Biochemist: The target is the BMC domain of carboxysome assembly protein CcmO from Synechococcus sp.

Target sequence: AIGLIETNGFPALVGAADAMLKSANVKLICYEKTGSGLCTAIVQGTVSNVTVAVEAGMYAAERIGQLNAIMVIPRPLDDLMDSLP

Starting minibinder: NHFLYNMFKNPGALADILTKLFAKKAKKAAPLKKAYKKKARKIGKEYIKKADAGKLSDKEAEKLIDKFNGLTDDYLPKFAKIFKN

Predicted complex (target, then binder):
């Protein structure tokens, strides 16, 4: 599974990524500045670990700055996973 | 549910993130991105409207989640085709 979190601003993203990595057994596989001040982090793990991680990251991002979006993809396509940087 | 509420506030974000990650294909993906976002926003607005009104039962929430997941499952292969070579 993968989890995505997008924040407005880098400080909220750093806090969210820290919370995600500490809260569950997930791996940070992608970080991108996605334009217009938006930053995105993607974590990979089991569906349950990713869900726990994204929830923790969500609360951290809201506390530090501005959360823009979250999503969990339980079964991401292999073509998608192979294409990520 | 705070997690689901935040997810459905910006339900089209997946398409935005994917087209930014695969910037070379963004123009080709634009019609697909627009179609996905329109359908995703319709589902998200229904979720938020019912949640704000206190009229969202657990069964109704499950149906909207299933509908959203079905939409994403339908569109991810279409995006992958565009991003592939």
């Amino acid at each position: 599974a993968i989890g995505l979190i997008e924040t407005n601003g880098f400080p909220a993203l750093v806090g969210a990524a820290d919370a995600m990595l500490k809260s569950a057994n997930v791996k940070l596989i992608c970080y991108e500045k996605t334009g217009s001040g938006l930053c995105t982090a993607i974590v990979q793990g089991t569906v349950s670990n990713v869900t726990v991680a994204v929830e923790a990251g969500m609360y951290a991002a809201e506390r530090i700055g501005q959360l823009n979006a979250i999503m969990v993809i339980p079964r991401p396509l292999d073509d998608l996973m192979d294409s990520l940087p | 549910n705070h997690f689901l509420y935040n997810m459905f506030k910006n339900p089209g974000a997946l398409a935005d993130i994917l087209t930014k990650l695969f910037a070379k294909k963004a123009k080709k993906a634009a019609p697909l991105k627009k179609a996905y976002k329109k359908k995703a926003r319709k589902i998200g607005k229904e979720y938020i409207k019912k949640a704000d009104a206190g009229k969202l039962s657990d069964k109704e929430a499950e149906k909207l989640i299933d509908k959203f997941n079905g939409l994403t499952d339908d569109y991810l292969p279409k995006f992958a085709k565009i991003f592939k070579n």

Structural biologist: Every structure and outcome here is predicted, not measured.

Biochemist: The first trial changes the binder from L to M at position 14, K to Y at 20 and P to V at 77. What happens?

Structural biologist: It ranks worse, so the starting design remains the incumbent. Originally, binder L14 rests against target M71 and I73, binder K20 against target T34, and binder P77 against target L77. The variant cannot be placed reliably on the target, so there are no new contacts to show which change hurts.

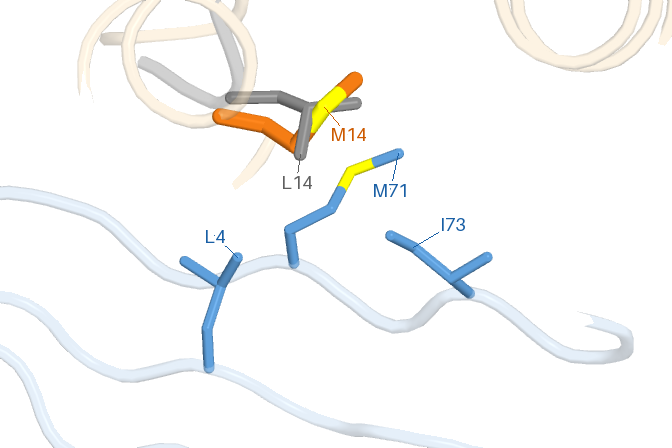
L to M at binder position 14 near target L4, M71 and I73, with the old side chain gray, the new one orange and target residues blue. Each close-up shows one of several predicted models, with close polar atoms joined by dashes; the text counts only contacts that most of the models share.

Biochemist: What about K to R at position 20 with N to H at 69?

Structural biologist: Predicted affinity rises, and both changes carry forward. Binder R20 keeps lysine's contact with target T34, reaches L38 and forms a salt bridge with E6. Binder H69 meets target P74, where asparagine had no lasting partner. Arginine's broad, charged tip suits a carboxylate, and a histidine ring can lie against proline, so either could contribute.

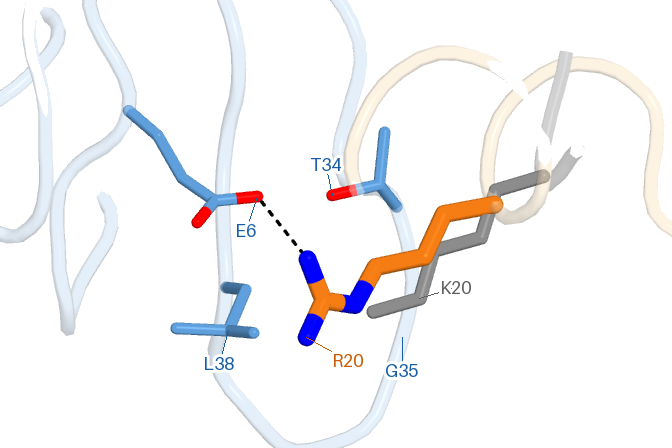
K to R at binder position 20, with target E6, T34, G35 and L38.

Biochemist: And F to M at position 3, M to T at 7 and I to F at 17?

Structural biologist: That ranks worse than the incumbent. Binder M3 trades target V72 for M58, while the shorter T7 only grazes target I70 and M71, which methionine covered. Binder F17 loses target E6 and spreads onto C30, E32 and I42, and its neighbours R20 and L21 each give up some contact. Thinner packing at 7 or crowding at 17 could be responsible, but neither is isolated.

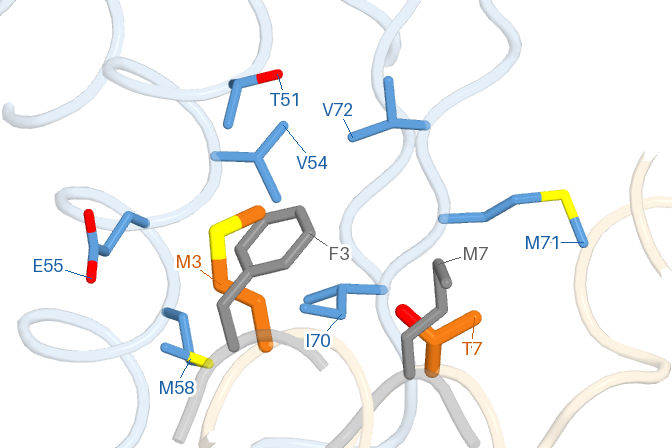
F to M at binder position 3 and M to T at 7, with target V54, E55, M58, I70, M71 and V72.

Biochemist: How does F to L at position 3 do alone?

Structural biologist: It ranks better and becomes the incumbent. In the binder's first helix, leucine keeps the ring's contacts with target T51, V54, E55 and I70, giving up V72. Binder H2 also switches its hydrogen bond from target E62 to Y59. Perhaps the smaller hydrophobic side chain lets the helix settle more comfortably, though the contacts offer no clear explanation.

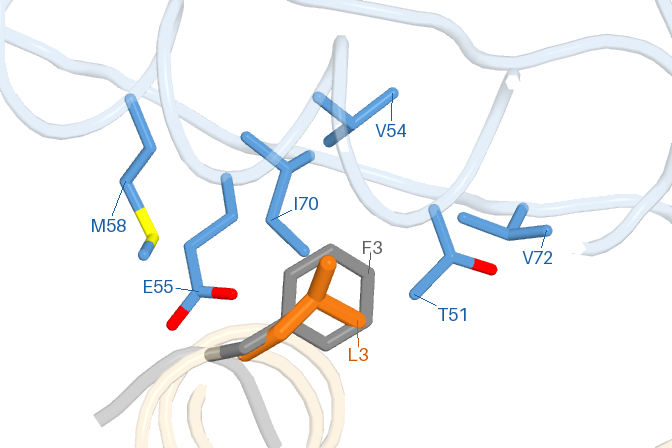
F to L at binder position 3, with target T51, V54, E55, I70 and V72.

Biochemist: Next is L to Q at position 21 with F to M at 22.

Structural biologist: Predicted affinity falls sharply, and neither is kept. In the incumbent, L21 lies across target strand residues C30, E32, T34 and T40, while binder F22, in the adjoining loop, meets target S83 and L84. The variant has no dependable binding arrangement. Burying a polar amide may be costly, as may losing the aromatic ring.

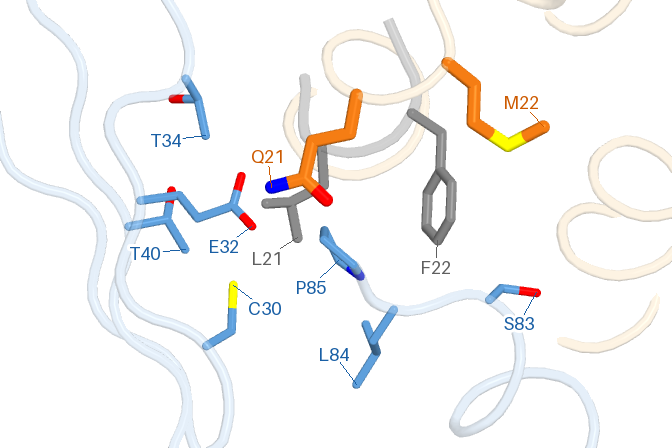
L to Q at binder position 21 and F to M at 22, with target C30, E32, T34, T40, S83 and L84.

Biochemist: What comes of N to Q at position 6, A to E at 35 and A to S at 53?

Structural biologist: The ranking is about level, so the incumbent stays. Binder Q6 extends beyond target M58 to L67 and I70, but the salt bridge from binder K84 to target D79 disappears, possibly offsetting that gain. Positions 35 and 53, in the binder's third helix, have no consistent contact with the target before or after.

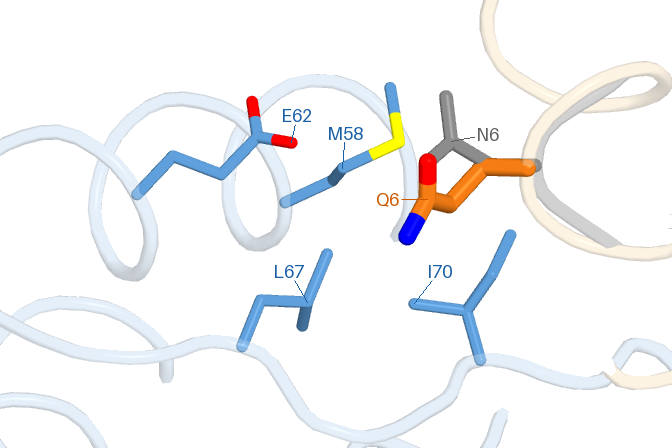
N to Q at binder position 6, with target M58, E62, L67 and I70.

Biochemist: And L to I at position 14 with L to H at 21?

Structural biologist: The pair ranks far worse and is dropped. Binder L14 had covered target M71 and I73, and binder L21 the patch around target C30 and T34; now the placement is too uncertain to read. Isoleucine branches close to the backbone and histidine is more polar than leucine, so either might disturb the fit of the second helix.

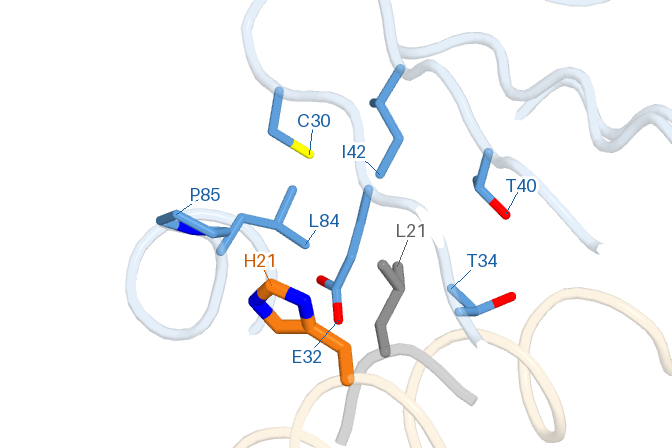
L to H at binder position 21, with target C30, E32, T34, T40, L84 and P85.

Biochemist: What about L to F at position 3, N to I at 6 and A to L at 80?

Structural biologist: Predicted affinity falls slightly, leaving the incumbent in place. Binder F3 adds target M58 and V72, binder I6 adds target I70, and binder L80 presses against target D79 and L80, which alanine only brushed. Elsewhere, binder I17 loses target L4 and binder L18 loses target L80. Added bulk may gain contact locally at the expense of the wider fit.

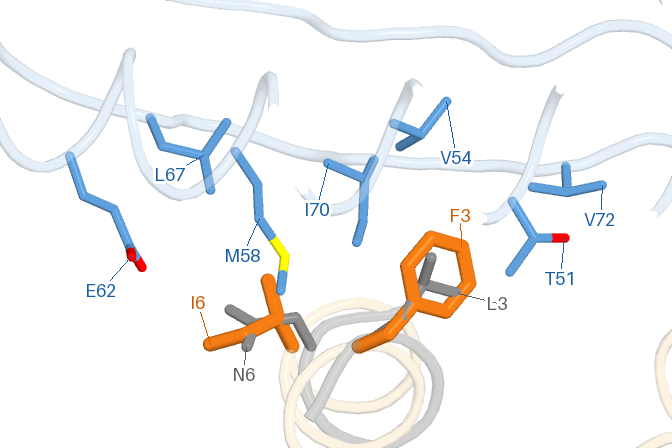
L to F at binder position 3 and N to I at 6, with target V54, M58, I70 and V72.

Biochemist: What does N to Q at position 6 do by itself?

Structural biologist: Predicted affinity is essentially unchanged, and the change is not kept. Glutamine again adds target L67 and I70 to M58, while binder K84 loses its salt bridge to target D79 and binder H2 its hydrogen bond to target Y59. The longer reach seems to bring no net benefit.

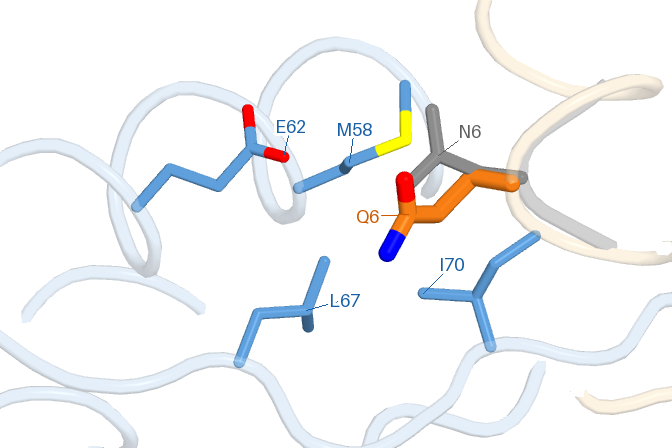
N to Q at binder position 6, beside target M58, E62, L67 and I70.

Biochemist: And N to H at position 1?

Structural biologist: It ranks about the same, so the incumbent stands. Neither side chain engages the target steadily from this end of the binder, which probably explains the indifference.

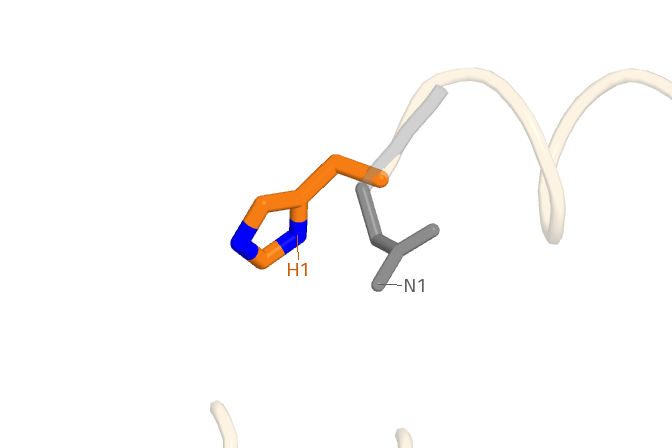
N to H at binder position 1, with no target residue near enough to draw.

Biochemist: How about R to T at position 20?

Structural biologist: There is a large fall in predicted affinity, so arginine stays. Threonine still touches target T34 but loses L38 and the salt bridge with E6. As the only change, it shows that this binder position matters, most likely because a short, neutral side chain can neither reach the glutamate nor balance its charge.

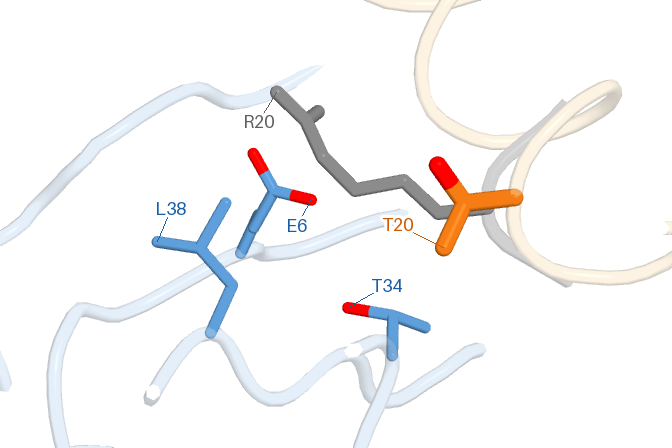
R to T at binder position 20, with target E6, T34 and L38.

Biochemist: Next, L to M at position 3, I to M at 17 and L to V at 18?

Structural biologist: This ranks far worse, and none carries forward. In the incumbent, L3 sits by target V54 and I70, binder I17 by target L4, E6 and T40, and binder L18 by target L80. No trustworthy complex emerges for the variant. Methionine's flexibility or valine's shorter reach and poorer fit in helices might matter, but the cause is unresolved.

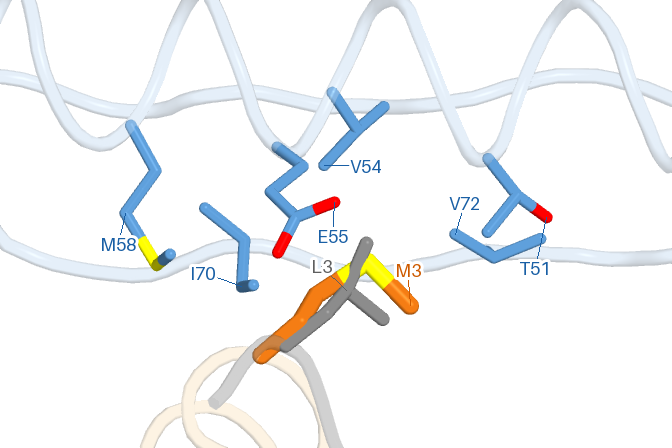
L to M at binder position 3, with target T51, V54, E55, M58 and I70.

Biochemist: What happens with N to Q at position 6, A to E at 35 and T to V at 72?

Structural biologist: Predicted affinity rises, and all three enter the incumbent. Binder Q6 adds target I70 to M58, while binder E35 still has no regular partner. In the binder's fourth helix, V72 meets target I73, which threonine did not steadily do. Replacing a hydroxyl with a methyl suits that hydrophobic neighbour. Since the other two changes made little difference earlier, valine is the likeliest contributor, though it is not tested alone.

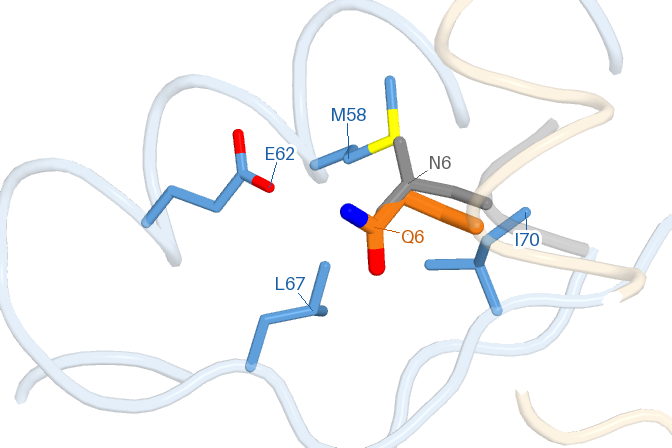
N to Q at binder position 6, near target M58, E62, L67 and I70.

Biochemist: And H to M at position 2, Q to F at 6 and I to N at 17?

Structural biologist: The combination ranks better and is kept. Binder M2 only skims target M58, losing histidine's contact with Y59 and hydrogen bond to E62. Binder F6 retains target M58 and I70 and extends over L67, N68 and A69. Binder N17 still touches target L4 but now hydrogen bonds to E6 and T40, which isoleucine's side chain could not do. Broader aromatic packing and better polar pairing are both plausible reasons, and this trial cannot separate them.

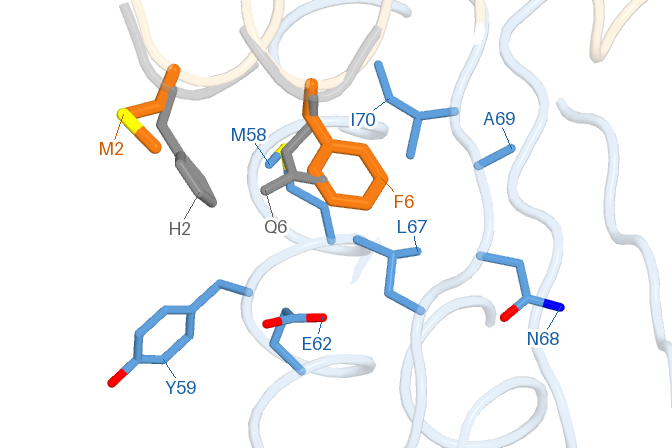
Q to F at binder position 6 and H to M at 2, with target M58, Y59, E62, L67, N68, A69 and I70.

Biochemist: Which design is best overall?

Structural biologist: That one, which ranks far better than the start and has a confidently predicted interface. It carries M2, L3, F6, N17, R20, E35, H69 and V72.

Final sequence: NMLLYFMFKNPGALADNLTRLFAKKAKKAAPLKKEYKKKARKIGKEYIKKADAGKLSDKEAEKLIDKFHGLVDDYLPKFAKIFKN

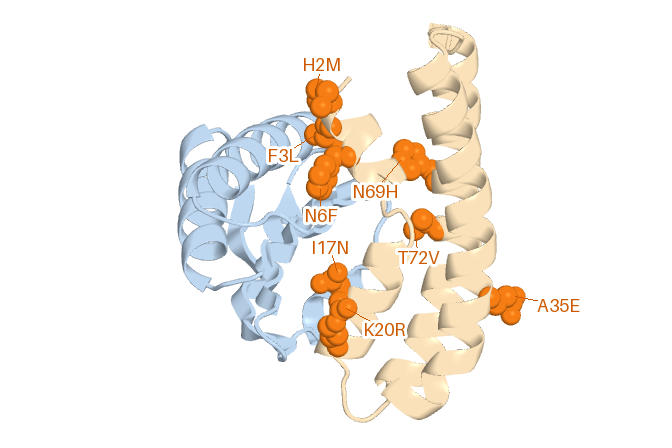
The whole final complex, with the target pale blue, the binder pale orange and side chains that differ from the start as orange spheres.

Biochemist: So what does this target want from a binder?

Structural biologist: The predictions favor hydrophobic packing around a well-matched polar patch. The clearest evidence is for binder R20, long and positive opposite target E6, and for leucine over phenylalanine at binder position 3, against target V54 and I70.

Grouped changes give more tentative support to an aromatic ring at binder position 6 beside target M58, a small hydrogen-bonding amide at 17 facing target E6 and T40, histidine at 69 by target P74, and a small hydrophobic side chain at 72 by target I73. The best design also retains binder M7 and L14 around target M71, binder L21 and F22 over target C30 and L84, and salt bridges from binder D73 and K84 to target R75 and D79.

The predictions disfavor a short, neutral residue at binder position 20. They also suggest avoiding bulk added merely for contact, and polar replacements for binder L21: both variants carrying one rank far worse, although each includes another change.